# Redesigning a nanobody against a cupin-fold isomerase, one mutation at a time

The target is mannose-6-phosphate isomerase from Thiohalomonas denitrificans, a member of the cupin superfamily; the chain used here may be only one domain of it.

Target sequence: MRTYTIMPENGFHVLGKSDRSEAATMVLEAGETTGGADNRHSGSDQWLYVLQGSGEATVGDASVGLTPGMLLLIEAGETHQVSASPDGPLQTLNFYAPPAY

The binder is a nanobody, a single antibody domain that reaches its target mainly through three loops, CDR1 to CDR3.

Starting nanobody sequence: DVQLVESGGGLVNPGGSLRLSCAASGRTSRTYASGWFRQAPGKEREFVVAIQGNHIIGDAVSLEGRFTISRDNAKNTVYLQINSLRPEDTAVYYCASSRRISLDGLDESDKYDYWGQGTLVTVSS

Predicted starting complex, target first:
Amino acid sequence: MRTYTIMPENGFHVLGKSDRSEAATMVLEAGETTGGADNRHSGSDQWLYVLQGSGEATVGDASVGLTPGMLLLIEAGETHQVSASPDGPLQTLNFYAPPAY
Amino acid sequence: DVQLVESGGGLVNPGGSLRLSCAASGRTSRTYASGWFRQAPGKEREFVVAIQGNHIIGDAVSLEGRFTISRDNAKNTVYLQINSLRPEDTAVYYCASSRRISLDGLDESDKYDYWGQGTLVTVSS
């Protein structure tokens, strides 16, 4: 059994993984954007959970506003981009199945 | 809107070591991947090593472990430590940055959005 305390820090940080799944935090500063039109995980699904803050995710051709408590599935091969609101940082907890990192 | 400046290159004897630095400025992000490439005279640019978050990717690591990437987020600076230098390591070394949050293709130069001007490393023969 392994336990992790979530201490979100700016940037992208892998917390831990097994052969079958992986957990990471991603924190964007206000107004930051990461990803893009050709950013994808070809071999892994990504579950993105919003811990705090707000922003926007674009997955393929679709967009959704991000708010605390939202859980987003980005399936393997789907392109994605995530942006934090200009009003504050966006803090997320991410799971990859299988590990992407 | 991101500027990358390499430093630390120079002339060095075989067996020596160098630490290259890549200072980033402008609209940076700690989520971006950072990579090092090199181009020897008369050759195509080749991938050396990359880092995203706390994960490292590198064909150069599999070539005897002489190349080590690290990052200092407080200084927005990425380093390449090159040990046991050989004449065939003579090249212009480039740092690059990618807005991707994925490891897919980070060993390919066309996946990087921002590039430095390069720093020359010459290993005497």
């Amino acid at each position: 059994m392994r336990t992790y305390t979530i201490m979100p820090e700016n940037g992208f940080h892998v917390l831990g993984k097994s052969d079958r799944s992986e957990a990471a935090t991603m924190v964007l500063e206000a107004g930051e954007t990461t990803g893009g039109a050709d950013n994808r995980h070809s071999g892994s699904d990504q579950w993105l959970y919003v811990l705090q803050g707000s922003g926007e995710a674009t997955v393929g051709d679709a967009s959704v506003g991000l708010t605390p408590g939202m859980l987003l599935l980005i399936e393997a091969g789907e392109t994605h981009q995530v942006s934090a609101s200009p009003d504050g940082p966006l803090q997320t907890l991410n799971f990859y199945a299988p590990p992407a990192y | 809107d991101v500027q990358l400046v390499e430093s630390g290159g120079g002339l060095v004897n075989p067996g020596g070591s160098l630490r290259l630095s890549c200072a980033a400025s402008g609209r940076t992000s700690r989520t971006y991947a950072s990579g090092w490439f090199r181009q020897a005279p008369g050759k195509e640019r080749e991938f050396v090593v990359a880092i995203q978050g706390n994960h490292i990717i590198g064909d150069a690591v599999s070539l005897e472990g002489r190349f080590t990437i690290s990052r200092d987020n407080a200084k927005n600076t990425v380093y390449l430590q090159i040990n046991s230098l050989r004449p065939e390591d003579t090249a212009v070394y480039y740092c690059a940055s990618s807005r991707r949050i994925s490891l897919d293709g980070l060993d390919e130069s066309d996946k990087y959005d921002y590039w430095g001007q390069g720093t020359l490393v010459t290993v005497s023969s």

Residues are numbered sequentially along each chain, so the numbers do not follow an antibody scheme. The structures and the affinity changes described here are computed, not measured, and may be wrong.

The site on the target combines strands and loops. Strand residues F12, H13, V14, M26, V27 and L28 offer mostly greasy surface, with E32, T33 and T34 adding polar groups. Beside them runs a loop from G35 to G43, which includes the acidic D38 and the polar N39, R40, H41 and S42. Y101, at the end of the chain, adds an aromatic ring.

In the starting model, the binder's CDR1 used S29, R30 and T31 to meet E32, N10, G11, L28 and T34. From CDR2, N54 reached V14, while Q52 and H55 met Y101. CDR3 did the most: R99 to D104 ran along the target's loop, with I101 packed against F12 and M26. Each design below was compared with the current lead, the best design up to that point.

## D104E

The first design replaced the aspartate at position 104, in CDR3, with glutamate. It was predicted to bind better than the starting nanobody and became the current lead. D104 had packed against the target's H41 and hydrogen-bonded to S42, through both that residue's backbone and its side chain. E104 kept all of this and also packed on S42. The likely reason is reach: glutamate carries the same negative charge on a longer side chain.

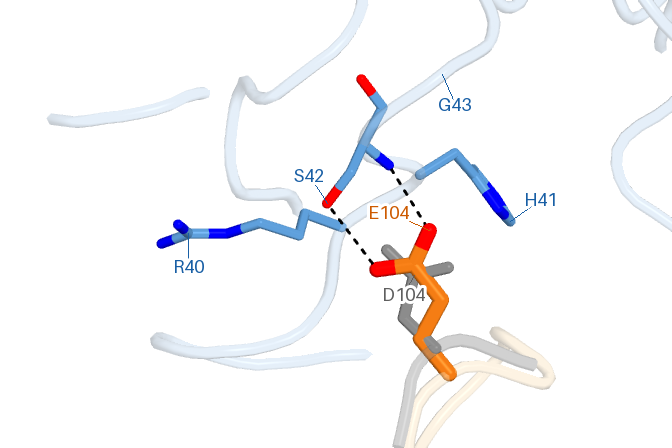
D104E in close-up, with the old side chain in gray, the new one in orange and target residues R40, H41, S42 and G43 in blue. The close-ups each come from a single predicted structure, whose polar contacts are dashed; the text counts only contacts that most of the models share.

## T31G/Y32W

Two neighboring CDR1 residues changed together here, threonine 31 to glycine and tyrosine 32 to tryptophan. The pair was expected to reduce affinity severely, so the D104E design stayed in the lead. T31 had packed on the target's G11 and L28 and hydrogen-bonded to T34, whereas Y32 only grazed T33. The model could not place the new residues reliably. Glycine has no side chain with which to replace threonine's contacts, which may explain part of the loss, but the two mutations cannot be separated.

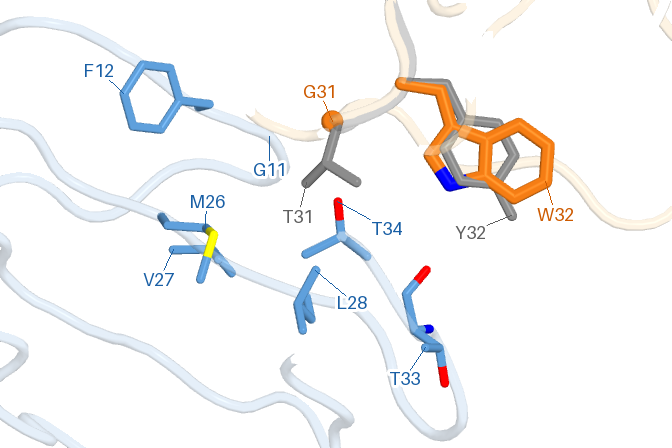
T31G/Y32W laid onto the earlier design's pose, near target residues G11, L28, T33 and T34.

## N54F

In CDR2, asparagine 54 became phenylalanine. This design scored far below the current lead in predicted affinity, and the lead did not change. In that lead, N54 made only slight contact with the target's F12 and V14. No dependable placement emerged for F54. Greasy neighbors might seem to invite an aromatic ring, but phenylalanine is much larger than asparagine and lacks its polar group, and the spot may not tolerate that exchange.

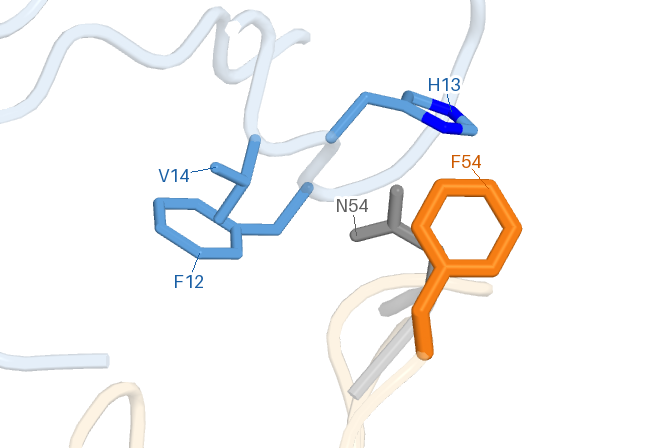
N54F in close-up, beside target residues F12, H13 and V14.

## R99L

Next, the arginine at position 99, near the start of CDR3, was changed to leucine. The predicted affinity fell a long way, and the D104E design remained the lead. R99 had met the target through its backbone, with hydrogen bonds to T34 and G35. Leucine also has a backbone that could form such bonds, so the recorded contacts do not explain the drop. The variant's own pose was too uncertain to help.

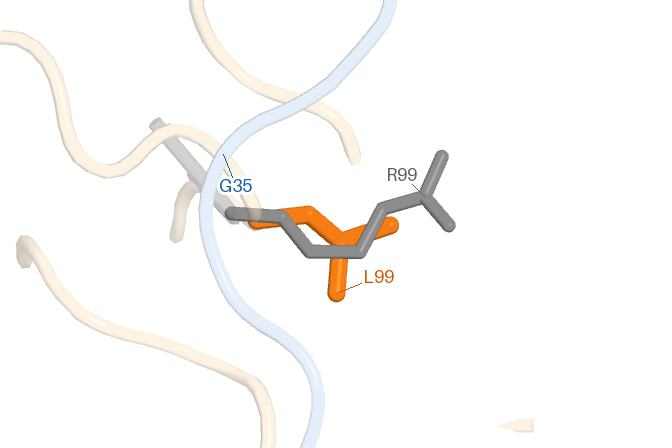
R99L laid onto the earlier design's pose, next to target residue G35.

## Y32N/S102Y

This design joined a CDR1 mutation, tyrosine 32 to asparagine, with a CDR3 mutation, serine 102 to tyrosine. It ranked far lower than the current lead on predicted binding and was not carried forward. Y32 had little contact to lose, only a light touch on T33. S102 was busier: its backbone hydrogen-bonded to the target's N39 and Y101, and its side chain to the backbone of R40. Tyrosine is far bulkier than serine and may crowd this tight stretch, though the pair leaves each mutation's share unknown, and the new contacts could not be modelled with confidence.

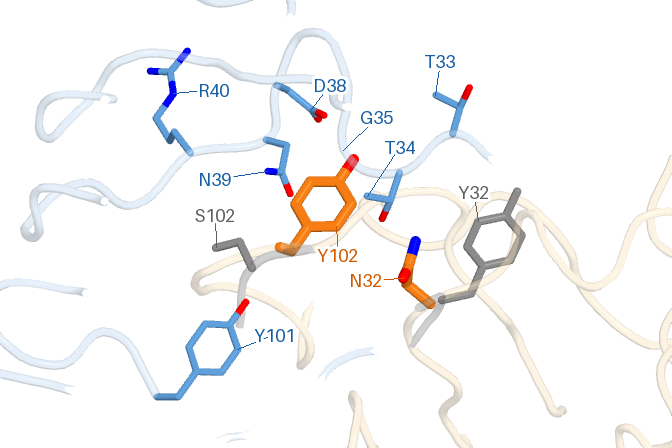
Y32N/S102Y laid onto the earlier design's pose, with target residues T33, N39, R40 and Y101.

## E104H

Position 104 came up again, this time with histidine in place of the lead's glutamate. The mutation was expected to reduce affinity sharply, leaving the lead as it was. E104 had packed on H41 and S42 and hydrogen-bonded to S42 in two ways. Histidine can also form hydrogen bonds, but it lacks glutamate's negative charge, a plausible reason for the loss. Its position in the model was not reliable.

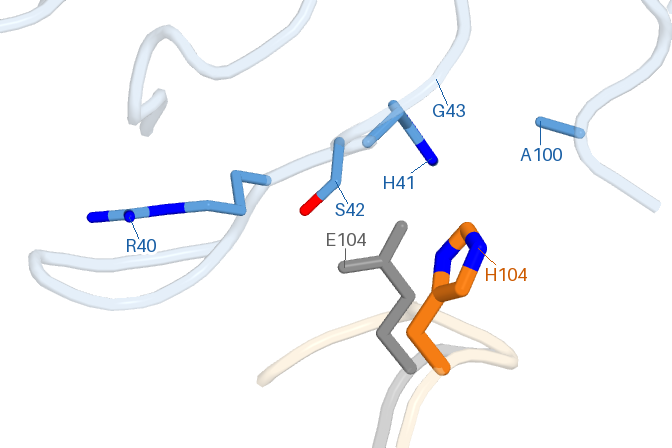
E104H laid onto the earlier design's pose, near target residues H41 and S42.

## R100Y

Arginine 100, in the middle of CDR3, was replaced by tyrosine. The design scored below the current lead in predicted affinity, a clear loss but a smaller one than those just before it. R100 had formed a salt bridge with the target's D38 and a hydrogen bond to that residue's backbone. Where Y100 would sit remained unclear. A rigid, bulky ring may fit poorly in place of a flexible chain here.

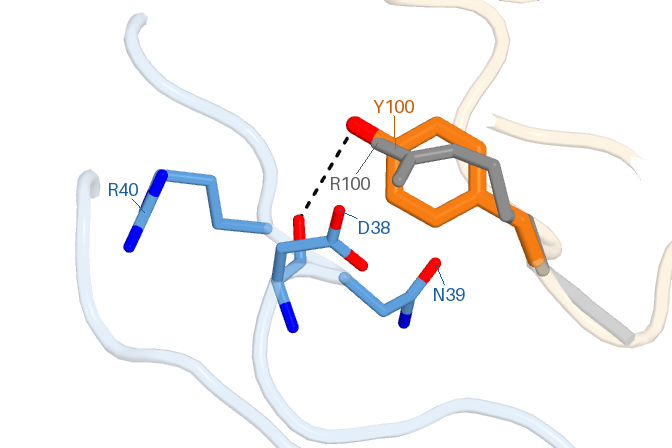
R100Y in close-up, with target residues D38, N39 and R40.

## S102G/E104D

Here serine 102 became glycine while glutamate 104 went back to the original aspartate. Predicted affinity dropped far below that of the lead, which was kept. S102 had held N39 and Y101 through its backbone and the backbone of R40 through its side chain; E104 had its contacts with H41 and S42. The first design had already compared aspartate with glutamate at position 104, and that gap was smaller than this one. The extra loss therefore points toward S102G, perhaps because glycine has no side chain to reach R40. That remains an inference, since the model gave no firm pose.

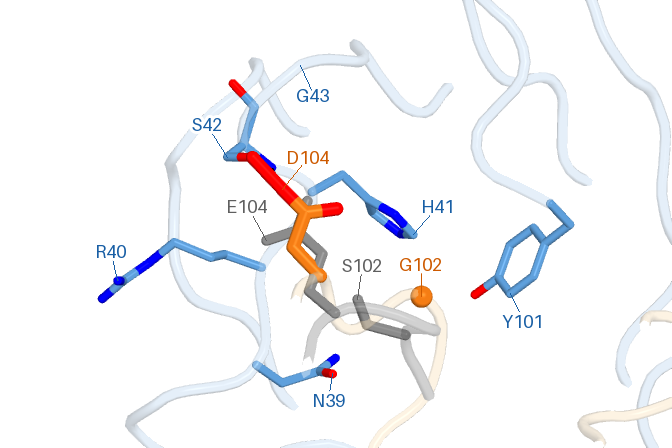
S102G/E104D in close-up, with target residues N39, R40, H41 and S42.

## T31I

Threonine 31 was tested alone this time, as isoleucine. The design ranked far lower than the lead on expected binding. T31 had combined packing on G11 and L28 with a hydrogen bond to T34. Isoleucine is greasy enough to pack, but its side chain cannot form hydrogen bonds, which may be what the site missed. The model did not settle on a pose that could test this.

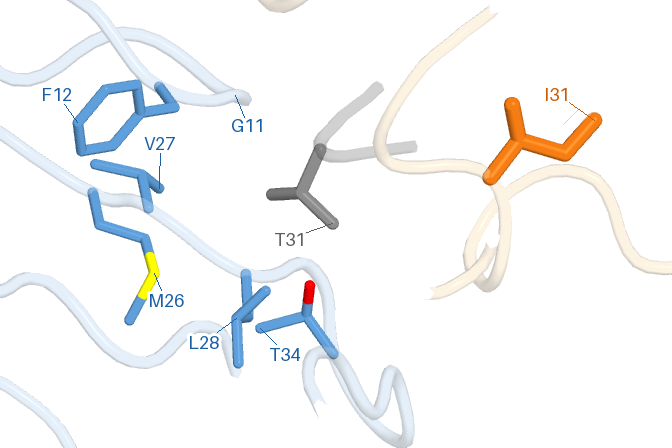
T31I laid onto the earlier design's pose, with target residues G11, L28 and T34.

## H55I/L103I

Two residues near the target's Y101 became isoleucine: histidine 55 in CDR2 and leucine 103 in CDR3. Together they were expected to enhance affinity, and this design became the new lead. Both original residues had packed on Y101. I103 still did, and I55 packed on both Y101 and V14. Nearby, N54 gained packing on H13 and V14, while Q52 lost its hydrogen bond to Y101. Added greasy contact may have outweighed that loss, but the pair does not show which mutation mattered more.

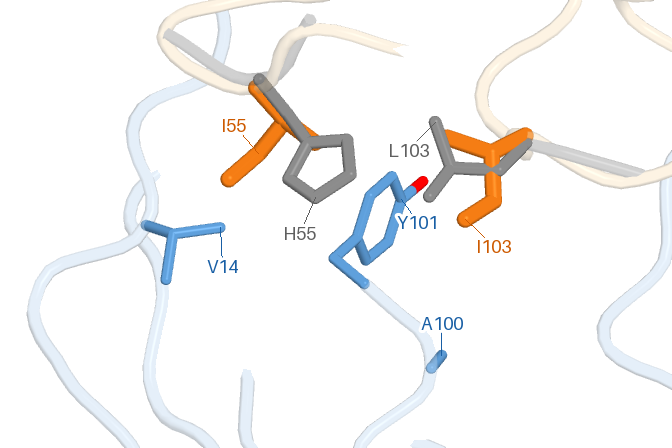
H55I/L103I in close-up, around target residues V14, A100 and Y101.

## E104Y

On the new lead, glutamate 104 was changed to tyrosine. Predicted affinity fell far below the lead's, so E104 stayed. It was still packing on H41 and S42 and hydrogen-bonding to S42. Tyrosine could offer a ring to H41 and a hydroxyl to S42, but it carries no negative charge, and it is larger. Either difference could have contributed; the uncertain pose does not say which.

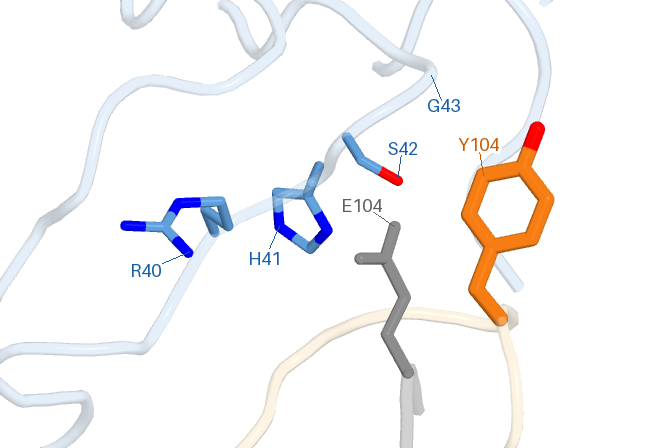
E104Y in close-up, with target residues R40, H41, S42 and G43.

## N54L

Asparagine 54 was next changed to leucine, a side chain of similar size but without polarity. The result was a much weaker predicted binder, and the lead held. By this stage N54 packed on H13 and V14, and its side chain hydrogen-bonded to the backbone of V14. Leucine cannot make that bond, a likely part of the cost, although its modelled position was not trustworthy.

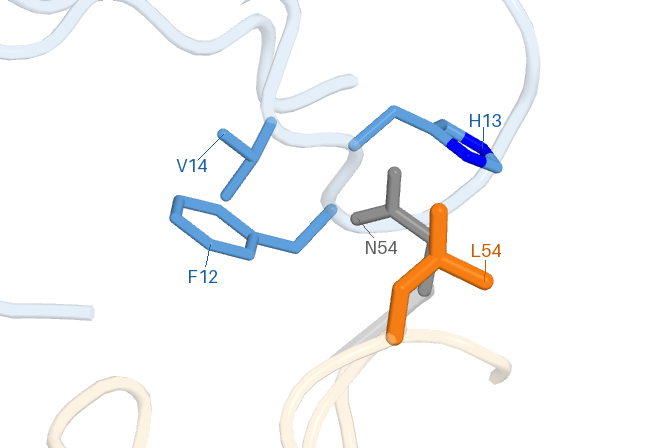
N54L in close-up, with target residues F12, H13 and V14.

## N54T

Threonine then took the same position, keeping a polar group on a shorter side chain. This design also ranked below the lead in predicted affinity, plainly but less drastically than the leucine version. T54 held no lasting contact with the target, so N54's packing and its bond to V14 were gone. I55 also lost its packing on V14, and I101 its packing on T34. Threonine may simply be too short to replace asparagine here.

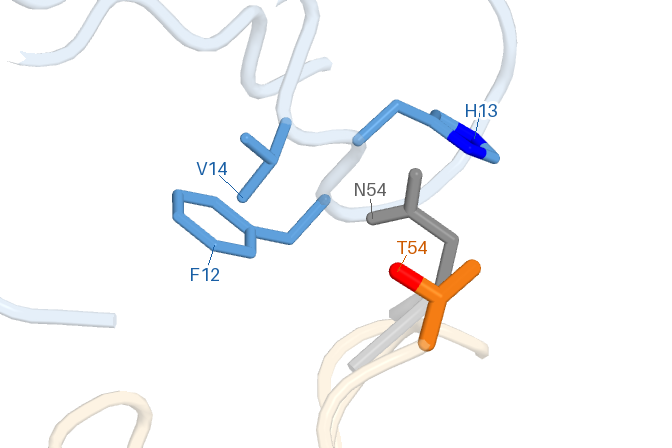
N54T in close-up, with target residues F12, H13 and V14.

## T31Q

Glutamine replaced threonine 31, extending the side chain while keeping it polar. The mutation was expected to reduce affinity by a large margin, and the lead was unchanged. T31 had its packing on G11 and L28 and its hydrogen bond to T34 to lose. Glutamine can form hydrogen bonds, so polarity alone does not seem to be enough; its greater length may not fit. No clear pose was available to check.

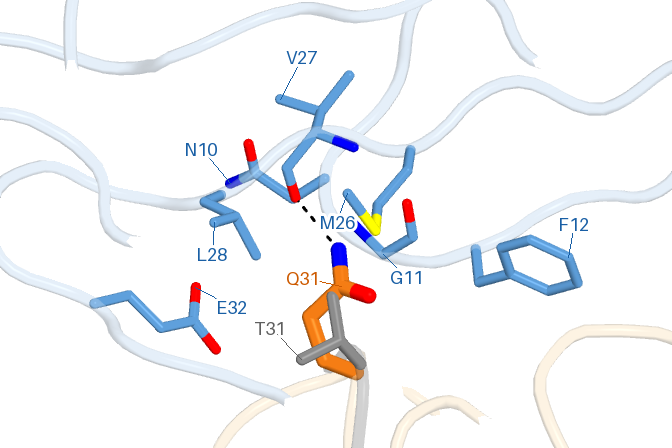
T31Q in close-up, near target residues N10, G11, L28 and E32.

## G53T

In CDR2, glycine 53 was changed to threonine. The design scored far below the lead on predicted affinity. G53 had only brushed the target's F12, so lost contacts do not account for the size of the drop. Any side chain adds bulk where glycine had none, and that may disturb the loop, but the model offered no reliable view of it.

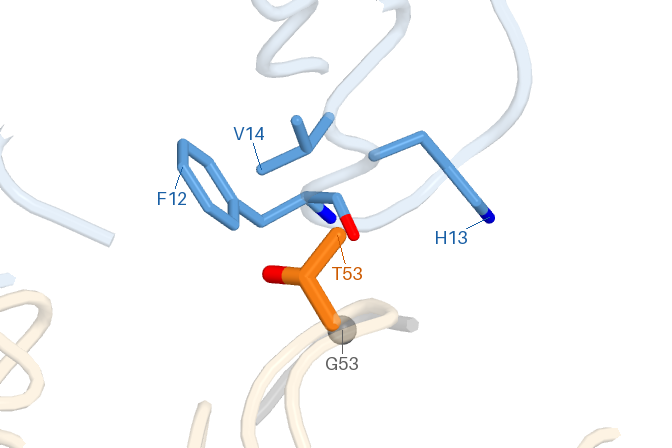
G53T laid onto the earlier design's pose, with target residues F12, H13 and V14.

## R100N

Finally, arginine 100 was changed to asparagine, a smaller side chain without a charge. It was predicted to bind far better than the lead and replaced it. R100's salt bridge with D38 disappeared, but N100 hydrogen-bonded to D38 and to the backbone of G36, and packed on N39. The binder's K111 formed a new salt bridge with D38. I55 lost its packing on Y101, and I101 its packing on T34. A compact polar side chain seems to suit this loop, with K111 now supplying the positive charge.

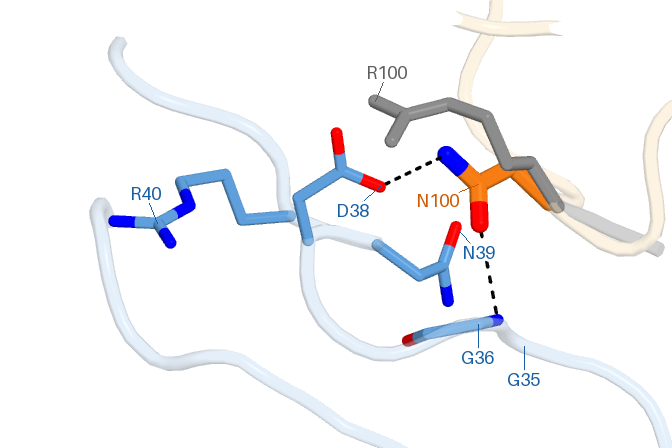
R100N in close-up, with target residues G35, G36, D38, N39 and R40.

## The final design

The R100N design finished as the overall best. It carries H55I, R100N, L103I and D104E, and its predicted affinity is far above that of the starting nanobody.

Final nanobody sequence: DVQLVESGGGLVNPGGSLRLSCAASGRTSRTYASGWFRQAPGKEREFVVAIQGNIIIGDAVSLEGRFTISRDNAKNTVYLQINSLRPEDTAVYYCASSRNISIEGLDESDKYDYWGQGTLVTVSS

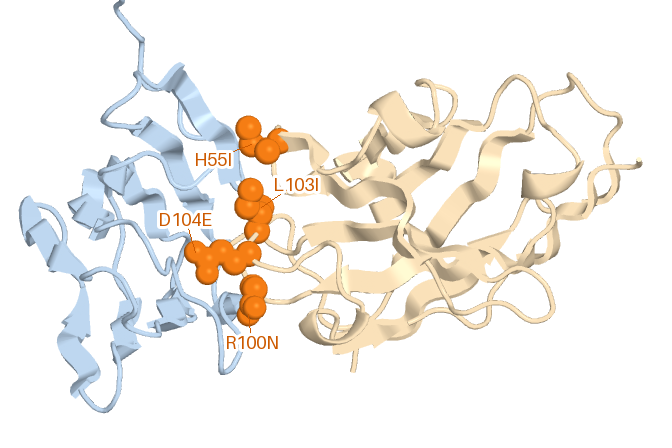
The whole final complex, with the target in pale blue, the binder in pale orange and the side chains that differ from the start shown as orange spheres.

## What this target wants from a binder

The predictions favor a CDR3 that follows the target's G35 to S42 loop closely with polar groups. At position 104, they favor a negatively charged side chain, with glutamate preferred to aspartate; histidine and tyrosine both fared badly. At position 100, compact, polar asparagine did best, ahead of arginine and tyrosine, while K111 paired with D38. Serine looks worth keeping at position 102, though both of its replacements were tested alongside other mutations. I101 was never varied, but it fills the greasy patch at F12 and M26 in the final model.

In CDR2, asparagine suits position 54, where it can reach the backbone of V14: phenylalanine, leucine and threonine all lowered the predicted affinity. Glycine is the safer choice at position 53. Isoleucine at positions 55 and 103 suits the surface around V14 and Y101, but only as a tested pair.

In CDR1, threonine 31 is best left alone. Isoleucine and glutamine both failed there in the predictions, as did glycine alongside Y32W, which suggests a spot that needs both small size and a polar group. Y32 was changed only in pairs, so its role is unsettled. R99 also looks worth keeping, for reasons the contacts do not reveal.

The main things to avoid are extra bulk in the tight spots and greasy side chains where a hydrogen bond is needed.